# Designing a minibinder against a DUF4913 protein

The target is a DUF4913 domain-containing protein from Actinomycetes, possibly just one domain of it.

Target sequence: MTGPTMTDPTMTDHPRFGAGYDLDDFEDAAQAPCYGSVDAFVREYLRHMYKRRIDGRTRVWAARWWSYGEAISRLDALWRSWESLRQDPSTGMSVWWRDHADYHMPVLLDPDGVFFDSADDPANTNRRGDPLPYEPPPDGMFPDLR

The site combines an acidic helical stretch around Leu23 to Gln31, a largely helical surface from Trp66 to Arg80, and a loop from Pro138 to Arg146. The binder has 68 residues and meets it with two helices.

Starting binder: DEKEEILEILKELREYFKDEIQAVREALRKAKKDGNKEERARLYEMYAFASDALTRLGFLIFKIEEEQ

The predicted pose of the binder on its target:
């Protein structure tokens, strides 16, 4: 299980006597999320905001993205970073796009990546300008955390 | 059947961690109001653990049910 990440002993030089984290960072967890699950985030936000033509050759995607462990992990990370960064009205969304969305989405869309076996199903393609293909997960798979 | 018994246990754990997240969130709001930094740090770790557990349980339950 993961907790806060310690990356460098320079934190031992911090004048706050070994406090490892800014407690304001923890306040994101106290607030109910805008999207209650990674599924809600993909369904209502991401698939409509990150539109790409999915032809099964130059880009791949799976309507049933939740059947792929790596995809769940990356999309969960995108959702959680979005929930945190949207609270910074100055640069939060710019950082989210640059550092998170534009990093993970090309990795997921790579024909040789996690969705490589999705290319032959018409349900996993779309037309230019359409949202990313989507099929709802089994009931209860992603509980609403709001 | 062992498979159904395992699924029942996993679904109960999923409900447990869903409930735990709500309880932890409530406790976090109280700890913030009280200025209790030590409790806030502890609760954040509990939240992170429960959240990760929910994601893993969701996928595991799906994979087991997919075999049917």
């Amino acid at each position: 299980m993961t907790g806060p990440t310690m990356t460098d002993p320079t934190m031992t030089d911090h004048p706050r006597f070994g406090a490892g984290y800014d407690l304001d960072d923890f306040e994101d967890a106290a607030q109910a999320p805008c999207y209650g699950s990674v599924d809600a985030f993909v369904r209502e936000y991401l698939r409509h905001m990150y539109k790409r033509r999915i032809d099964g050759r130059t880009r791949v995607w799976a309507a049933r993205w939740w059947s792929y462990g790596e995809a769940i992990s990356r999309l969960d990370a995108l959702w959680r970073s979005w929930e945190s960064l949207r609270q910074d009205p100055s640069t939060g969304m710019s950082v989210w796009w640059r550092d998170h969305a534009d990093y993970h989405m090309p990795v997921l869309l790579d024909p040789d990546g996690v969705f490589f076996d999705s290319a032959d199903d018409p349900a996993n393609t779309n037309r230019r300008g359409d949202p990313l293909p989507y099929e709802p997960p089994p009931d209860g798979m992603f509980p609403d955390l709001r | 059947d062992e498979k159904e018994e395992i699924l029942e246990i996993l679904k109960e754990l999923r409900e447990y961690f869903k409930d735990e997240i709500q309880a932890v969130r409530e406790a976090l709001r109280k700890a913030k109001k009280d200025g209790n930094k030590e409790e806030r740090a502890r609760l954040y770790e509990m939240y992170a653990f429960a959240s990760d557990a929910l994601t893993r349980l969701g996928f595991l339950i799906f994979k087991i049910e997919e075999e049917q």

Every structure and binding effect here comes from computation, not measurement. Each mutant is built on, and compared with, the best design so far, called the current lead.

## F62R

What happens when arginine replaces Phe62 in the binder's second helix?

Predicted affinity falls sharply, and the starting design stays. Phe62 rests against the target's Trp66, Ser67, Pro138 and Met141, whereas the mutant yields no reliable bound arrangement. This mostly nonpolar patch probably suits an aromatic ring far better than a charge.

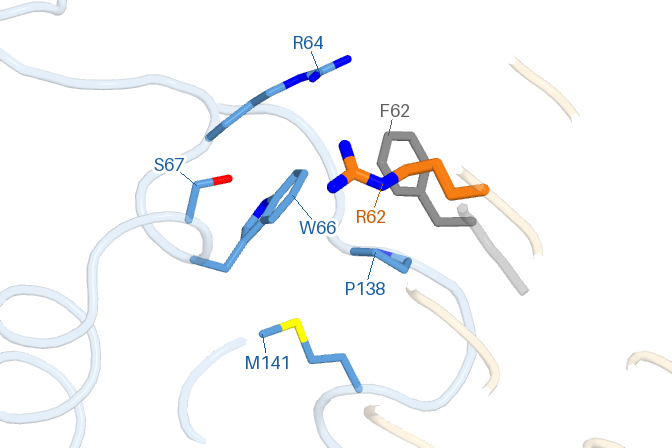
F62R near target Trp66, Ser67, Pro138 and Met141, with the old side chain gray, the new one orange and target residues blue. Each close-up shows one of several predicted models, with close polar atoms joined by dashes; some don't hold up in repeat predictions, and the text doesn't count them.

## S51H

How does histidine fare in place of Ser51, midway along that helix?

S51H is expected to enhance affinity and becomes the current lead. Serine hydrogen-bonds to the target's Arg80. Histidine bonds to target Asp76 instead and lies against Asp76, Trp79 and Arg80, suggesting that a polar ring suits this mix of charged and aromatic neighbors.

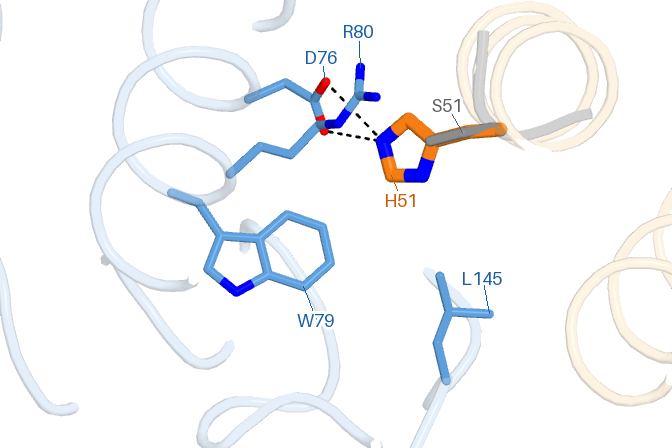
S51H with target Asp76, Trp79 and Arg80.

## R14K and Y44K

What follows from placing a lysine in each binder helix?

The mutant is predicted to bind more tightly, and both mutations carry forward. Lys14 retains arginine's hydrogen bond to the target's Gly140 backbone but loses its packing on Pro143. Lys44 trades tyrosine's contacts with target Leu23, Phe26 and Ala29 for salt bridges to Asp24 and Glu27. Charge pairing may help, but neither mutation is tested alone.

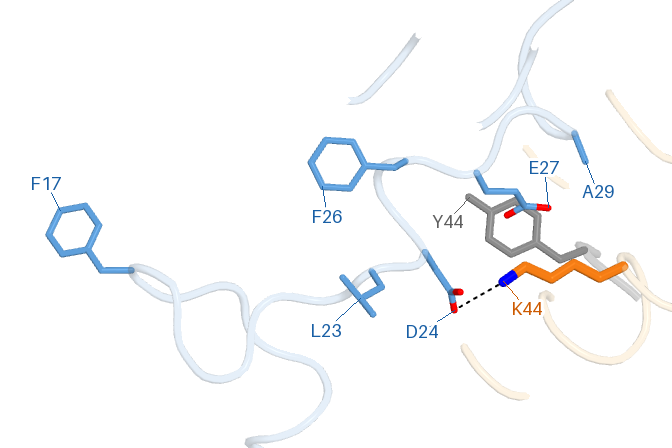
Y44K with target Leu23, Asp24, Phe26 and Glu27.

## Q22F

Glutamine gives way to phenylalanine in the binder's first helix: with what result?

Q22F is predicted to be advantageous and joins the current lead. Gln22 hydrogen-bonds to the backbone of target Leu145, while Phe22 packs against Leu145 and Arg146. Covering the leucine's nonpolar surface is probably worth more than that bond.

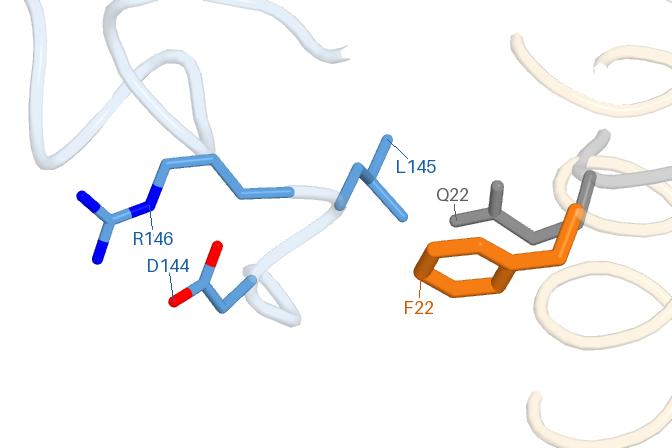
Q22F with target Leu145 and Arg146.

## R40K and T55L

What do these two mutations in the second helix do together?

Predicted affinity hardly moves, so neither is kept. The binder's Arg40 hydrogen-bonds to the target's Asp24 backbone and pairs with Glu27; lysine holds no lasting contact. Binder Thr55 only grazes target Ile72 and Asp76, while leucine packs against both and Phe142. The effects could cancel, or both could be small.

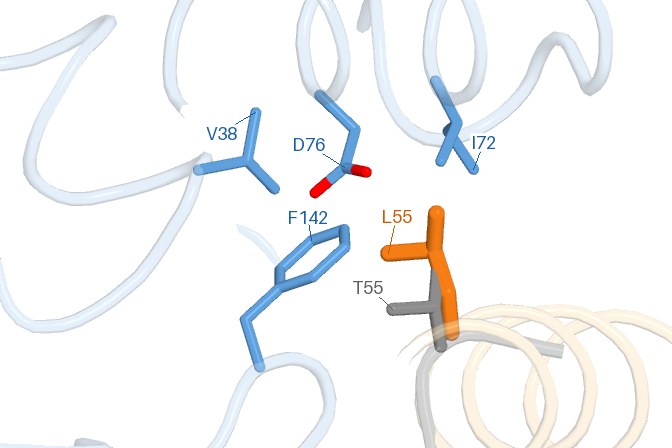
T55L with target Ile72, Asp76 and Phe142.

## L54Y

How does the binder respond to tyrosine at position 54 of its second helix?

L54Y is predicted to be severely damaging and is dropped. Both leucine and tyrosine touch the target's Pro143 and Leu145. However, binder Lys18, Ile21 and Phe22 lose their packing on target Pro143, Leu145 and Arg146, respectively. The bulkier ring may push this loop away from the first helix.

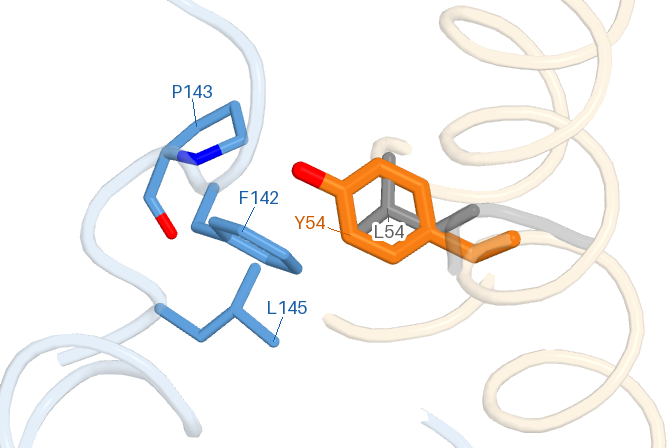
L54Y with target Phe142, Pro143 and Leu145.

## R29A and R40K

What if one arginine in each binder helix is replaced?

The pair is predicted to be tolerated, and the current lead stands. Arg29 packs against target Ala30 and hydrogen-bonds to its backbone, but alanine only brushes it. Lys40 gives up the salt bridge to target Glu27 and scarcely reaches Asp24. Neither arginine seems essential, though a new bond from binder Arg25 to the target's Arg146 backbone may compensate.

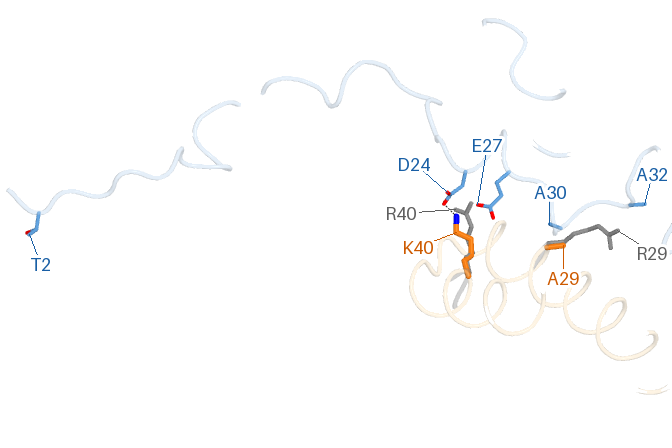
R29A and R40K with target Asp24, Glu27 and Ala30.

## A41R

What does arginine do in place of Ala41, early in the second helix?

The model finds this mutant about as likely to bind, so it is set aside. Alanine has no stable target contact, and arginine merely skims the target's Thr5, apparently too little to matter.

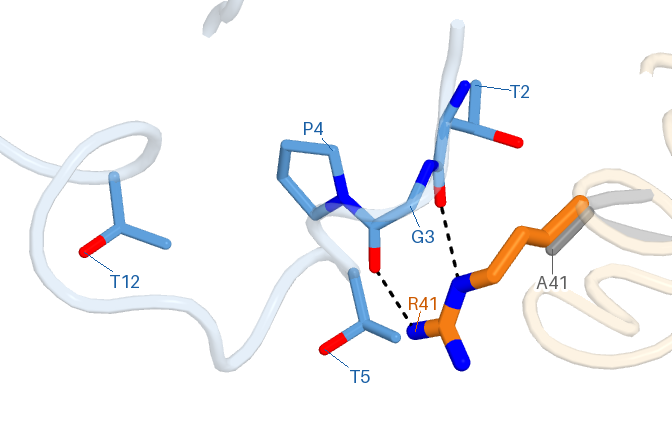
A41R with target Pro4, Thr5 and Thr12.

## K37N and A48D

How does the second helix fare with one lysine fewer and an added aspartate?

Predicted affinity rises, and both mutations enter the current lead. Binder position 37 makes no persistent target contact as either residue. Ala48 makes none either, but Asp48 forms a salt bridge with target Arg80. That bridge is a plausible cause, although the mutations are not separated and contacts along the first helix also shift.

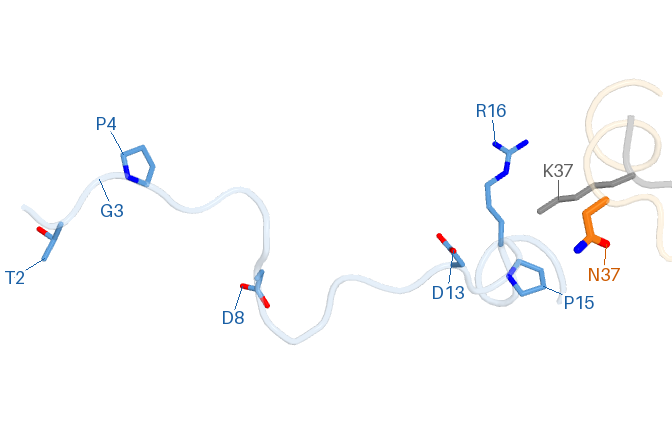
K37N with target Pro4, Asp13 and Arg16.

## A41R on the new lead

What does Arg41 do now that the binder carries Asn37 and Asp48?

No real change in affinity is expected, and alanine stays. Either side chain only grazes the target's Leu23, so the added length and charge seem to find no useful partner.

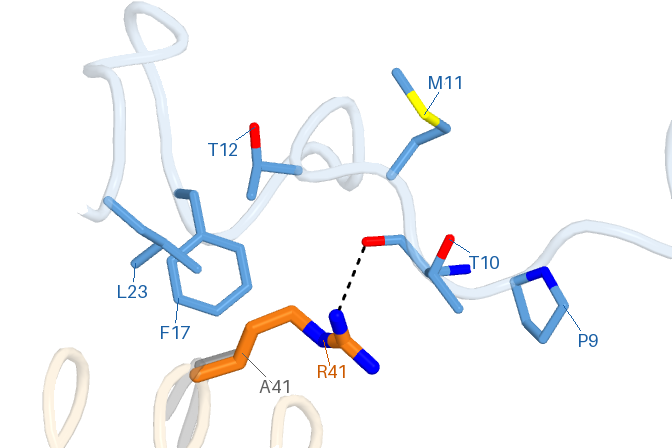
A41R with target Phe17 and Leu23.

## T55L

What is the effect of leucine at binder position 55 by itself?

It is predicted to be neutral and is not adopted. Leucine again turns threonine's glancing contacts into packing against target Ile72, Asp76 and Phe142. The contacts do not explain why this brings no gain.

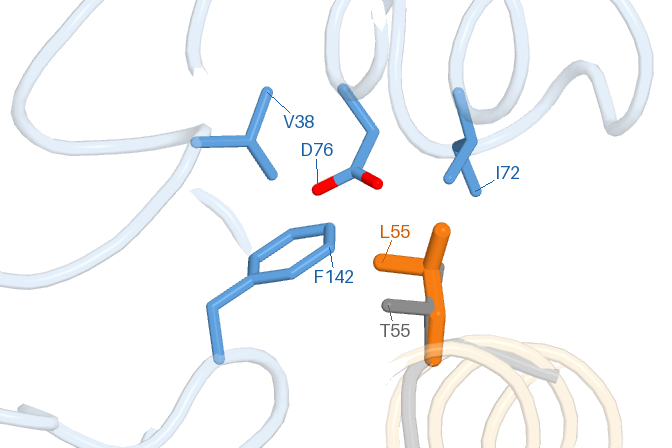
T55L with target Ile72, Asp76 and Phe142.

## R25K

How does lysine compare with Arg25 in the binder's first helix?

Predicted affinity holds level, and arginine remains. Lysine loses packing against target Ala30 but preserves the hydrogen bonds to the backbones of Ala30 and Leu145, along with the Gln31 contacts. Either long hydrogen-bond donor appears able to link these two target segments.

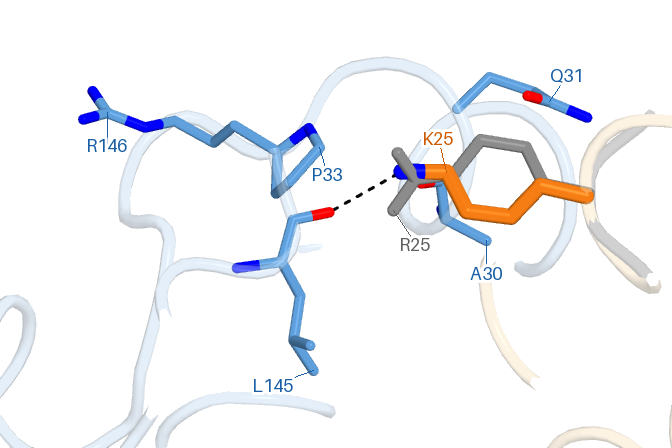
R25K with target Ala30, Gln31 and Leu145.

## D34T and E65K

What comes of replacing an acidic residue late in each binder helix?

The mutant is predicted to bind about equally well and is not kept. Neither position has a steady partner on the target before or after, which probably explains the indifference.

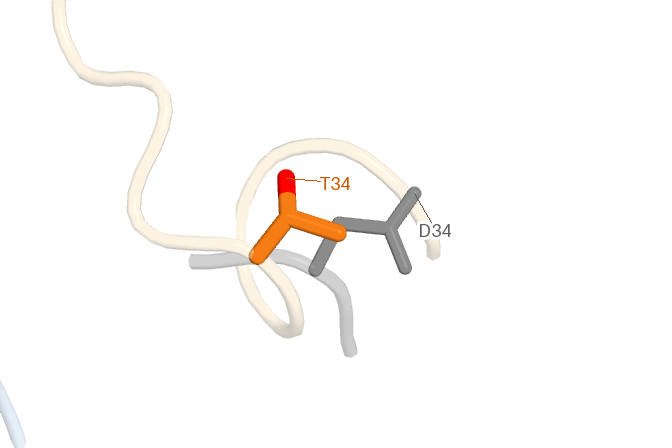
D34T, with no target residue close enough to draw.

## K32V

What happens when valine replaces Lys32 in the first helix?

K32V is predicted to be tolerated, leaving the current lead unchanged. Lysine forms salt bridges with target Asp24 and Asp28, while valine just brushes Ala30. Those bridges may contribute little, or new packing by binder Phe22, Arg25 and Leu28 may offset their loss.

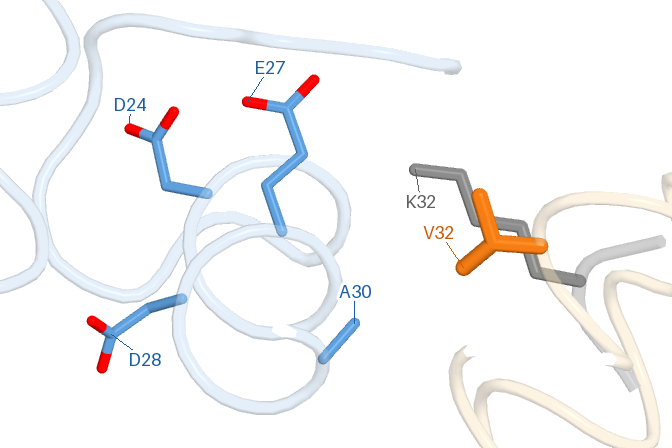
K32V with target Asp24, Asp28 and Ala30.

## K14L and G58F

How does a new hydrophobic side chain in each binder helix fare?

The pair is expected to reduce affinity greatly and is discarded. Lys14 hydrogen-bonds to the backbones of target Gly140 and Met141 and rests on Pro143; leucine loses all of this. Gly58 scarcely meets target Met141, whereas phenylalanine presses against Pro138 through Met141. Binder Ile21, Arg25 and Leu28 also lose packing. Lost bonds, crowding of the loop, or both could be responsible.

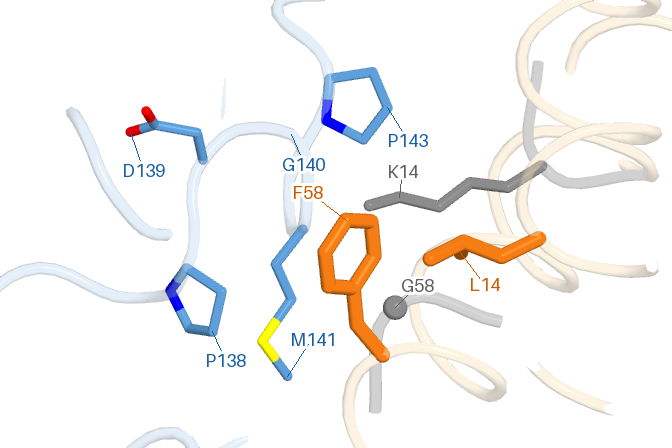
K14L and G58F with target Pro138, Gly140, Met141 and Pro143.

## N36D

What does a negative charge do in the loop between the binder's helices?

Predicted affinity is essentially unchanged, so asparagine stays. Neither side chain engages the target consistently, and the charge presumably has little to act on.

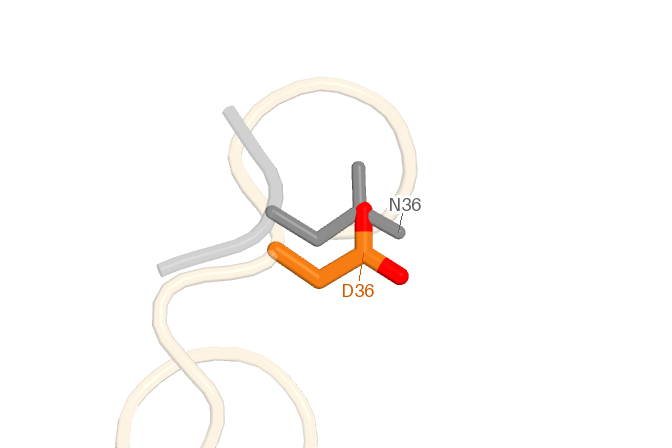
N36D, with no target residue near enough to show.

## The final design

The best design carries R14K, Q22F, K37N, Y44K, A48D and S51H. It is predicted to bind much more tightly than the starting binder, with a confidently modelled interface.

Final binder: DEKEEILEILKELKEYFKDEIFAVREALRKAKKDGNNEERARLKEMYDFAHDALTRLGFLIFKIEEEQ

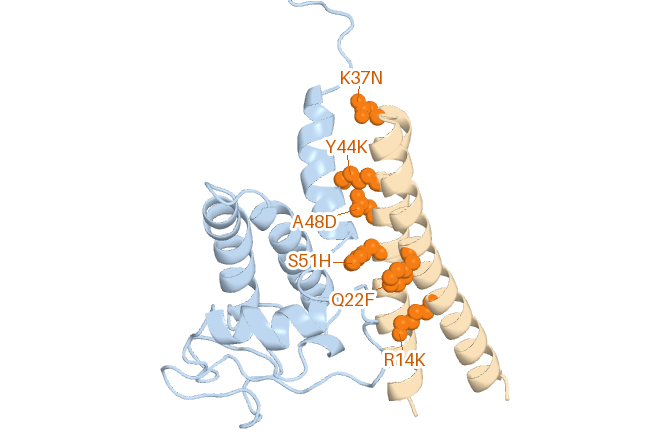
The final complex, with the target pale blue, the binder pale orange and side chains that differ from the start as orange spheres.

## What this target wants from a binder

The predictions favor close nonpolar packing along the target's 138–146 loop. Binder Ile21, Phe22 and Leu54 surround its Leu145, while binder Phe59 and Phe62 cover its Met141 and the patch around Ser67. Arginine at binder position 62 and tyrosine at 54 are strongly disfavored, as is Leu14 combined with Phe58.

Polar contacts complete the interface. The predictions favor histidine at binder position 51, beside target Asp76 and Trp79, and probably aspartate at 48, opposite target Arg80. Binder positions 14 and 25 appear to suit lysine or arginine, which can donate hydrogen bonds to the target's backbone.

Binder Lys32, Arg40 and Lys44 face the acidic stretch, but Lys32 and Arg40 can each be replaced with little predicted cost, and Lys44 ends up packing against target Leu23 and Phe26. The larger side chains tried at binder positions 41 and 55, and the charge changes at 34, 36 and 65, offer no predicted benefit.